Side-chain changes in a nanobody modelled against PurS

The target was phosphoribosylformylglycinamidine synthase subunit PurS from Leptospiraceae.

Target sequence: MYIAKIQVVLKESVLDPQGSTVKKVLSEVGEKSVQDVRVGKYIELKIDAPSEEVARKDVERLCDKILVNHIIETYSMNIQKI

Starting nanobody, numbered sequentially along the chain: QVQLQESGGGLVQAGDSLRLSCAASGRTDDIKAVGWFRQAPGKEREFVAGILWSSGGTHYADFVKGRFTISRDNVKNTVYLQMNSLKPEDTAVYYCAALVRILDGNTVTHKEYWGQGTQVTVSS

Computed backbone of the complex, before any changes:
């Protein structure tokens, strides 16, 4: 059994409307030292696999197909045996 | 470890077409997606179009409105942006960028590699 810990954000090159809205609100309340805000998602997957390498391949396939749009998003992912 | 070279820019008149090319070299096996971006003087860089490396799925910014088409030549590791019905507002430096998978131990991350840019100027 493996757990994949996945952090998904919009690419730095892509405008983040949610982050821009949060930054605007922070500026309006006086927090002007905040230079940028990015808002993303965190996904944990528990997956059965015969090895860590197979687990990584399976999770990457799910990211590529369903969980992440590589055109506008990026992710980091770590695999751990549990 | 990925190098990108744009070409095909130039000076054209409104209504004309241009085809931009982005040639990828180096360690291209880990490319996940390639996108085109543009930056006019005094403006922020903006997304134009992107293509998924494996599936060929595409995505376009709303302002494209069917005028531009992104495509890929798998043999040459080259991505194209066909730009039709060009407007003066399309004047910018056009950049390609590749999103590349990096494995560091048991952690997967991604990095964007950028080309040098090619100037597109559309006169009225």
């Amino acid at each position: 059994m493996y757990i994949a810990k996945i952090q998904v954000v919009l690419k730095e090159s892509v405008l983040d409307p949610q982050g821009s809205t949060v930054k605007k609100v922070l500026s309006e309340v006086g927090e002007k030292s905040v230079q940028d805000v990015r808002v993303g998602k965190y996904i944990e997957l528990k997956i059965d696999a015969p090895s860590e390498e197979v687990a990584r391949k399976d999770v990457e396939r799910l990211c590529d197909k369903i969980l992440v749009n590589h055109i506008i998003e990026t992710y980091s992912m770590n695999i751990q045996k549990i | 470890q990925v190098q990108l070279q744009e070409s095909g820019g130039g000076l054209v008149q409104a209504g004309d077409s241009l085809r931009l090319s982005c040639a990828a070299s180096g360690r291209t096996d880990d490319i996940k997606a390639v996108g085109w971006f543009r930056q006019a003087p005094g403006k922020e860089r903006e997304f134009v179009a992107g293509i998924l490396w494996s599936s060929g799925g595409t995505h376009y910014a709303d302002f494209v409105k069917g005028r531009f088409t992104i495509s890929r030549d798998n043999v040459k590791n080259t991505v194209y942006l066909q730009m039709n019905s060009l407007k003066p507002e399309d004047t910018a430096v056009y950049y390609c960028a590749a999103l590349v998978r990096i494995l560091d131990g048991n952690t997967v991350t991604h990095k964007e590699y950028w080309g040098q840019g090619t100037q597109v100027t559309v006169s009225s």

All structures and binding changes described here were computed predictions, not experimental observations.

Step 1. When L99->I was introduced into the starting design, the first incumbent, predicted binding declined. In CDR3, L99 had packed against target loop residues K11 and H70, whereas the variant could not be placed reliably. Isoleucine is similarly hydrophobic but branches nearer the backbone, so shape probably mattered here. The change was dropped.

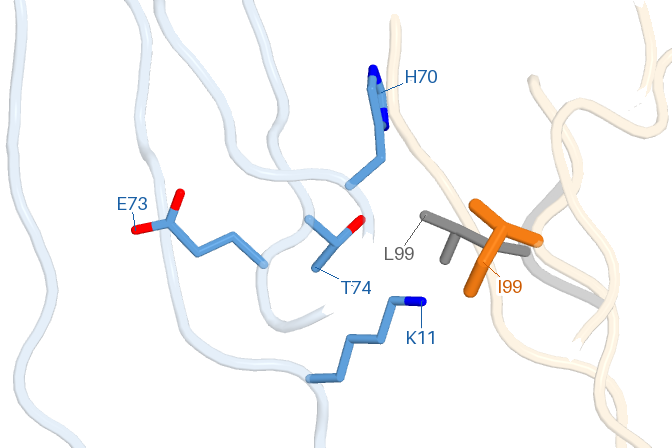
L99->I beside target K11, H70, E73 and T74, with the old side chain gray, the new one orange and target residues blue. Each close-up shows one of several predicted models, with close polar atoms joined by dashes; only those that persist from model to model count as bonds in the text.

Step 2. R101->W was tried, and modelled binding dropped. R101, in CDR3, had packed against E60 on a target helix and formed a salt bridge with it. Tryptophan replaced a flexible, positive side chain with a bulky, neutral ring, which plausibly suited this acidic spot less well. No dependable complex emerged, and arginine was retained.

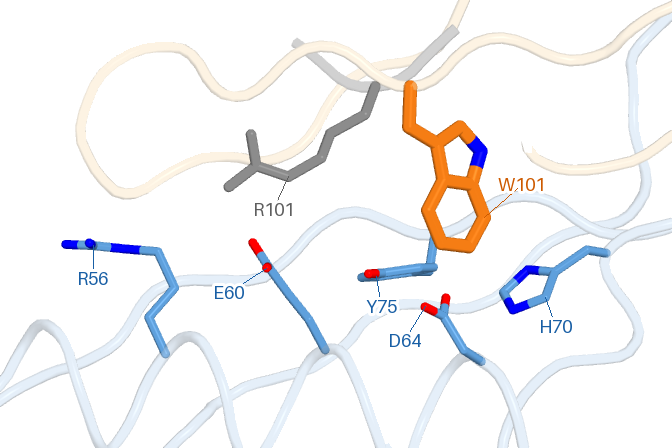
R101->W with target R56, E60, D64, H70 and Y75.

Step 3. In silico, T58->V left affinity about the same. This CDR2 residue only grazed target I71, whether as threonine or valine. Exchanging a hydroxyl for a methyl group apparently mattered little at the margin of the interface. The incumbent stood.

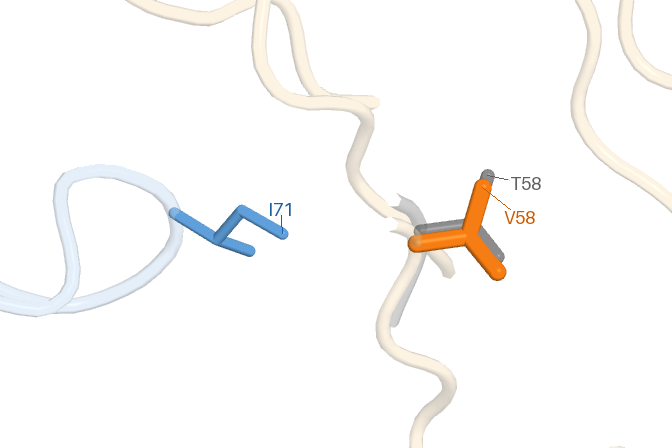
T58->V near target I71.

Step 4. L52->T and E112->V were made together, and predicted affinity worsened. In CDR2, L52 had rested against target H70 and I71. In CDR3, E112 had packed and formed a salt bridge with target K11 and hydrogen-bonded to target S13. The pair reduced hydrophobic surface at one site and removed a charge at the other, and either could have been responsible. The binding mode became uncertain, and neither change was kept.

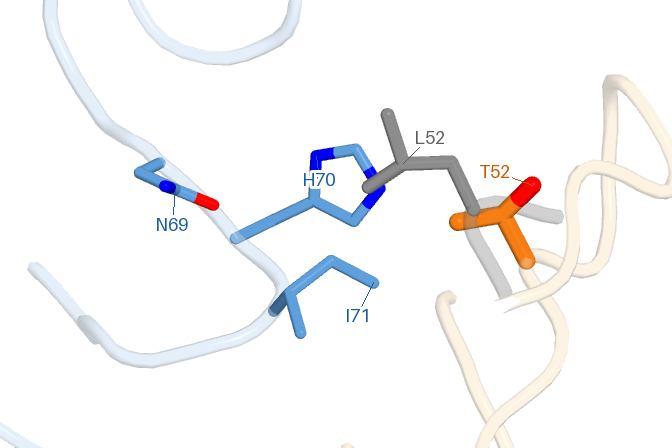
L52->T with target N69, H70 and I71.

Step 5. In the I51->G variant, predicted recognition of the target was intact. In CDR2, I51 had only brushed target I71, and glycine only brushed target H70. Elsewhere, binder K32, F37 and L52 lost their packing on target H70, S13 and I71, respectively, at no evident cost. The change was not adopted.

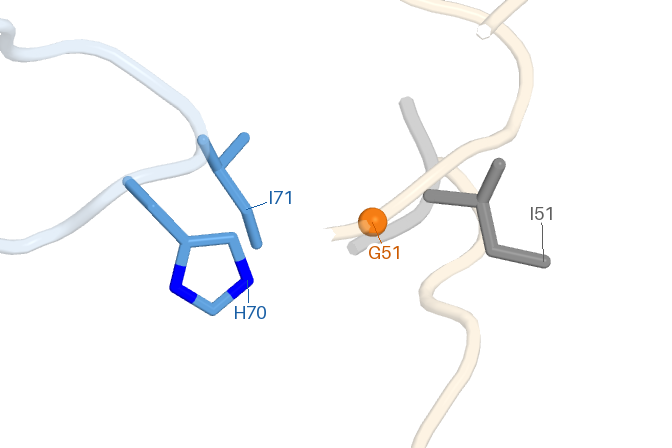
I51->G near target H70 and I71.

Step 6. With I51->L and E112->T, the nanobody was predicted to bind worse. I51 had made little contact, whereas E112 had engaged target K11 and S13. Threonine is too short and uncharged to reproduce the salt bridge, but leucine could also have disturbed the base of CDR2. The variant gave no trustworthy structure with the target, so the cause stayed unresolved and both changes were dropped.

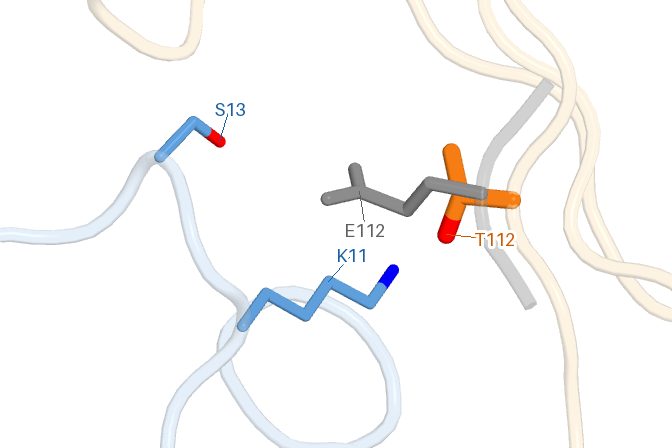
E112->T with target K11 and S13.

Step 7. When A33->S and E112->P were introduced, predicted binding held steady. In CDR1, A33 had packed on target H70, while serine merely skimmed target K11. Proline gave up the glutamate's contacts with K11 and S13 and lay at the fringe of target E12. Binder K32, L52 and L99 also lost some packing, but binder N106 gained hydrogen bonds to target N78, which may have compensated. The K11 salt bridge was thus dispensable in this setting. The incumbent remained.

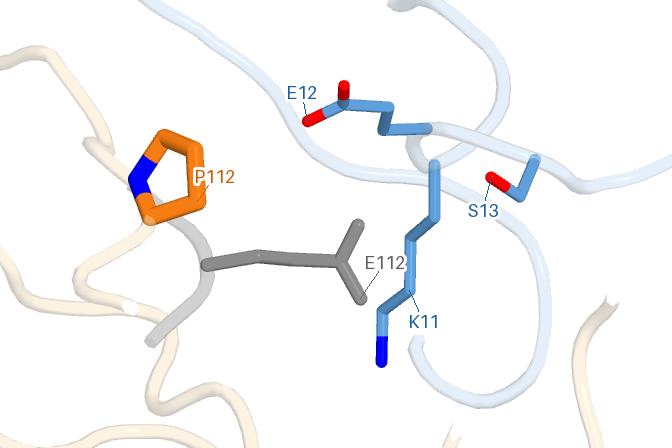
E112->P with target K11, E12 and S13.

Step 8. R101->K was tried with T107->S, and modelled binding was essentially unchanged. Lysine preserved the salt bridge to target E60, although it lost the packing there and sat near the like charge of target R56. Serine, also in CDR3, preserved threonine's hydrogen bond to target N78. Retaining the charge and the hydroxyl seemed sufficient, but the pair offered no gain and was set aside.

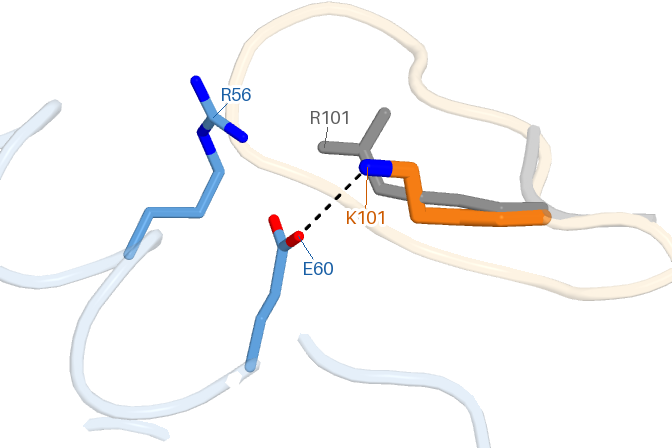
R101->K with target R56 and E60.

Step 9. In silico, G50->V lowered affinity. G50, in CDR2, had been in marginal contact with target I71, and the valine variant found no convincing position on the target. A branched side chain may have crowded the space where I71 met binder F47, L52 and H59. Glycine stayed.

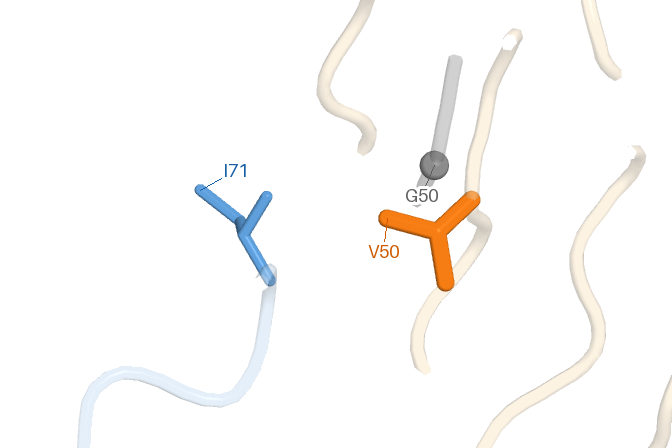
G50->V near target I71.

Step 10. E112->D was made, and predicted affinity improved. Aspartate kept the salt bridge to target K11 but lost the packing on it and the hydrogen bond to target S13, and binder W114 also left S13. In exchange, binder F47 and H59 gained packing on target I72, and binder N106 hydrogen-bonded to target N78. The shorter acid may have let the nanobody settle more favorably while still pairing with the lysine. This variant became the incumbent.

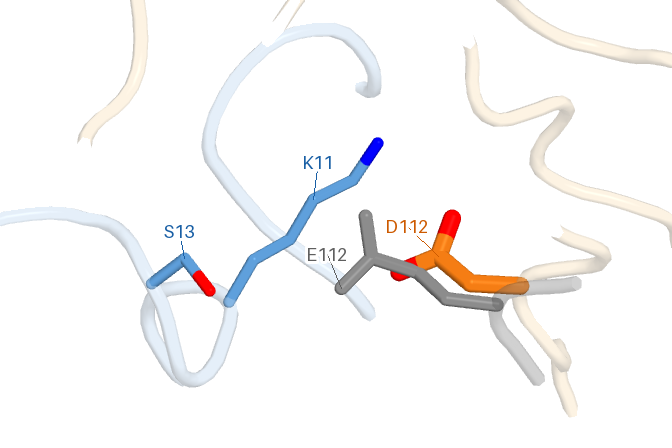
E112->D with target K11 and S13.

Step 11. In the L52->Y variant, predicted recognition was much poorer. Leucine had lain against target H70 and I71, and with tyrosine the complex was no longer well defined. The large ring and its hydroxyl probably fitted badly against a loop that had accommodated a medium-sized aliphatic group. The change was rejected.

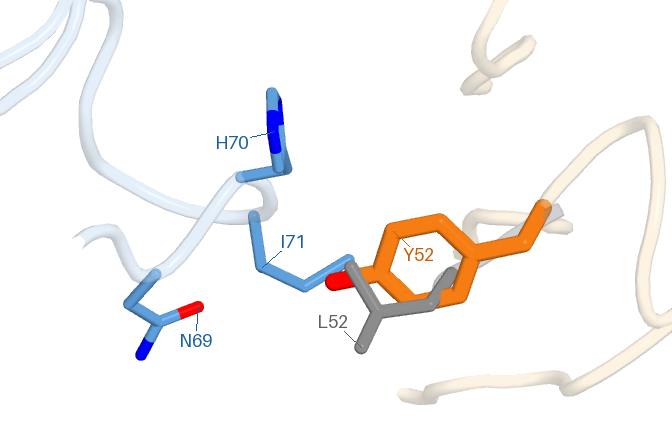
L52->Y with target N69, H70 and I71.

Step 12. With D112->Y, the nanobody was predicted to bind far worse. Tyrosine removed the charge that had paired with target K11, and no reliable arrangement was found. Because proline had been tolerated here alongside A33->S, charge loss alone was an incomplete explanation, and the ring's bulk likely contributed. Aspartate was retained.

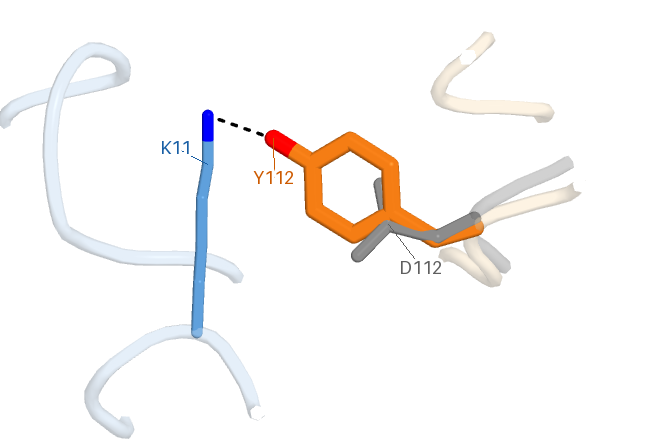
D112->Y with target K11.

Step 13. When G57->L was introduced into the incumbent, predicted binding declined. This CDR2 glycine had hardly touched target I71, so its contacts did not explain the result, and the variant's placement was uncertain. The loop may have needed a backbone conformation that glycine adopts more easily. The change was discarded.

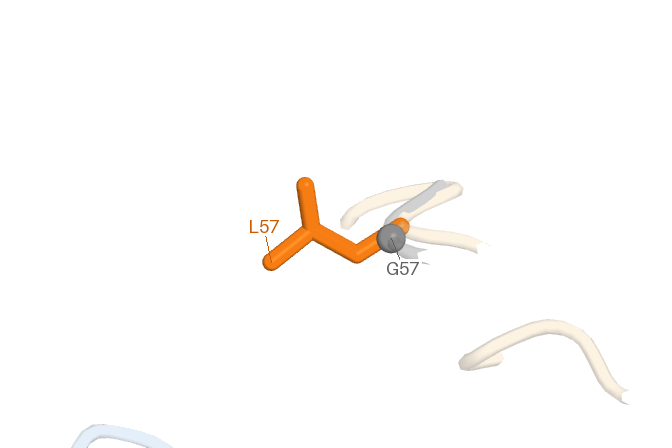
G57->L, with no target residue close enough to be drawn.

Step 14. V108->K was tried, and modelled binding fell sharply. In CDR3, V108 had packed against R56 and E60 on the target helix and M77 on a target strand, while hydrogen-bonding to M77 backbone to backbone. The lysine variant did not dock convincingly. Although E60 offered an opposite charge, a long cation probably suited neither this snug site nor the neighboring R56. Valine stayed.

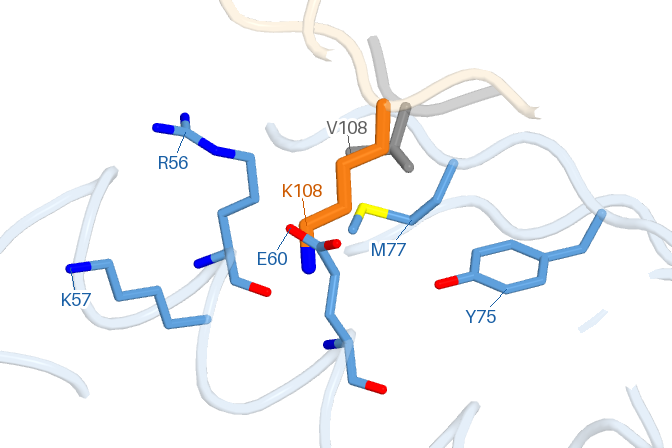
V108->K, laid onto the earlier design's pose, with target R56, K57, E60, Y75 and M77.

Step 15. In silico, D29->S did not appreciably alter affinity. Neither residue made a persistent target contact from this CDR1 position. A hydrogen bond from binder N106 to the backbone of target I79 disappeared without apparent penalty. The incumbent was unchanged.

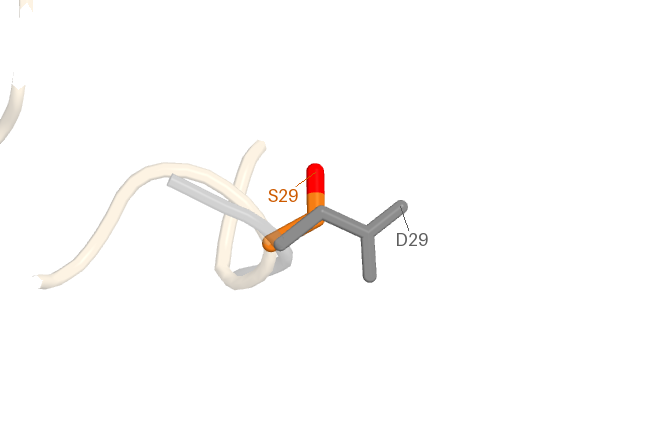
D29->S, with no target residue near enough to appear.

Step 16. L103->Q and H110->T were made together in CDR3, and predicted affinity improved greatly. Glutamine packed on target R56, as leucine had. Threonine lost histidine's packing on target H70, but kept the packing and hydrogen bonding to target Y75 and added a backbone-to-backbone bond with it. Binder F47 gained a backbone bond to target S13 and binder D112 packed on target K11, while binder N106 lost its bonds to target N78 and I79.

Threonine favors extended backbones and may have helped CDR3 pair with the target strand, while glutamine may have suited the charged helix surface. Neither was tested alone, so the credit belonged to the pair, and both entered the new incumbent.

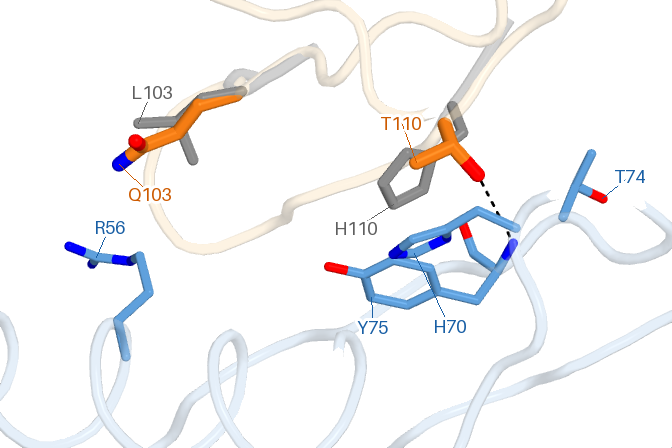
H110->T and L103->Q with target R56, H70, T74 and Y75.

Step 17. In the variant carrying G57->R and L99->Q, predicted recognition was far poorer. Arginine, like glycine, scarcely reached target I71. Glutamine still packed on target H70 and gained hydrogen bonds to it and to the backbone of target E73, but neither it nor binder D112 now packed on target K11. Burying a polar group or replacing the loop glycine could each have been costly, and both positions had resisted change earlier. The pair was rejected.

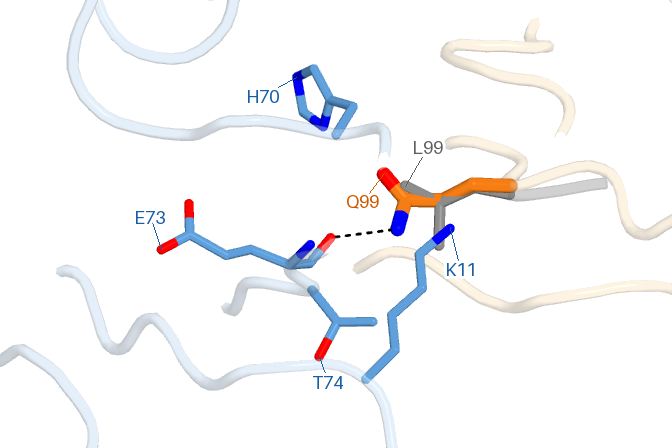
L99->Q with target K11, H70, E73 and T74.

Step 18. With T109->L, the nanobody was predicted to bind about equally well. Both side chains packed from CDR3 onto target strand residue S76. The extra hydrophobic bulk apparently found little to bury beside this small polar residue, and threonine was kept.

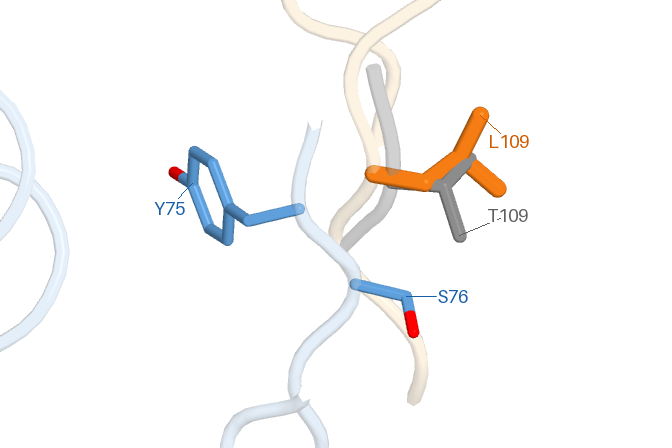
T109->L with target Y75 and S76.

The best design overall was the incumbent from step 16, carrying L103->Q, H110->T and E112->D. It was predicted to bind far better than the starting nanobody, with a confidently modelled interface.

Final sequence: QVQLQESGGGLVQAGDSLRLSCAASGRTDDIKAVGWFRQAPGKEREFVAGILWSSGGTHYADFVKGRFTISRDNVKNTVYLQMNSLKPEDTAVYYCAALVRIQDGNTVTTKDYWGQGTQVTVSS

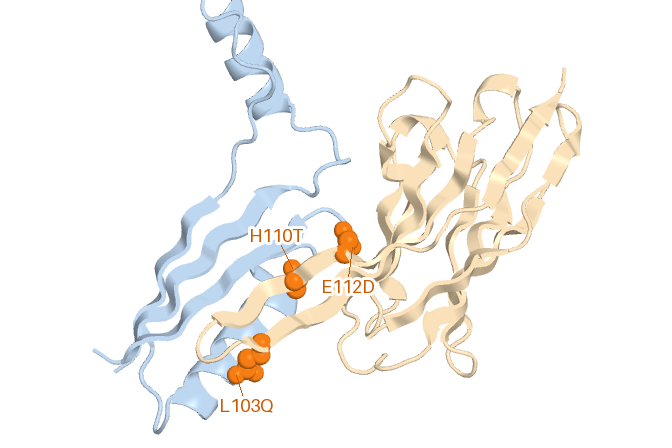
The final complex, with the target pale blue, the binder pale orange and the side chains that differ from the start as orange spheres.

The predictions favored a binder whose CDR3 paired with the target strand, through backbone bonds from V108 to target M77 and from T110 to target Y75. Compact, beta-branched side chains suited both positions, with threonine at 110 supported only in combination with glutamine at 103. The target's H70–I72 loop was covered by binder A33, F47, L52, H59 and L99, and leucine was preferred at 52 and 99 among the residues tried. Framework residues F37, R45 and F47 met target S13.

Complementary charges completed the modelled interface: binder K32 opposite target D64, arginine or lysine at 101 opposite target E60, and an acid at 112 opposite target K11, preferably aspartate. The predictions disfavored large aromatic rings at 52, 101 and 112, lysine at 108, and added side chains at glycines 50 and 57. The changes tried at 29, 58 and 109 were tolerated but brought no expected gain.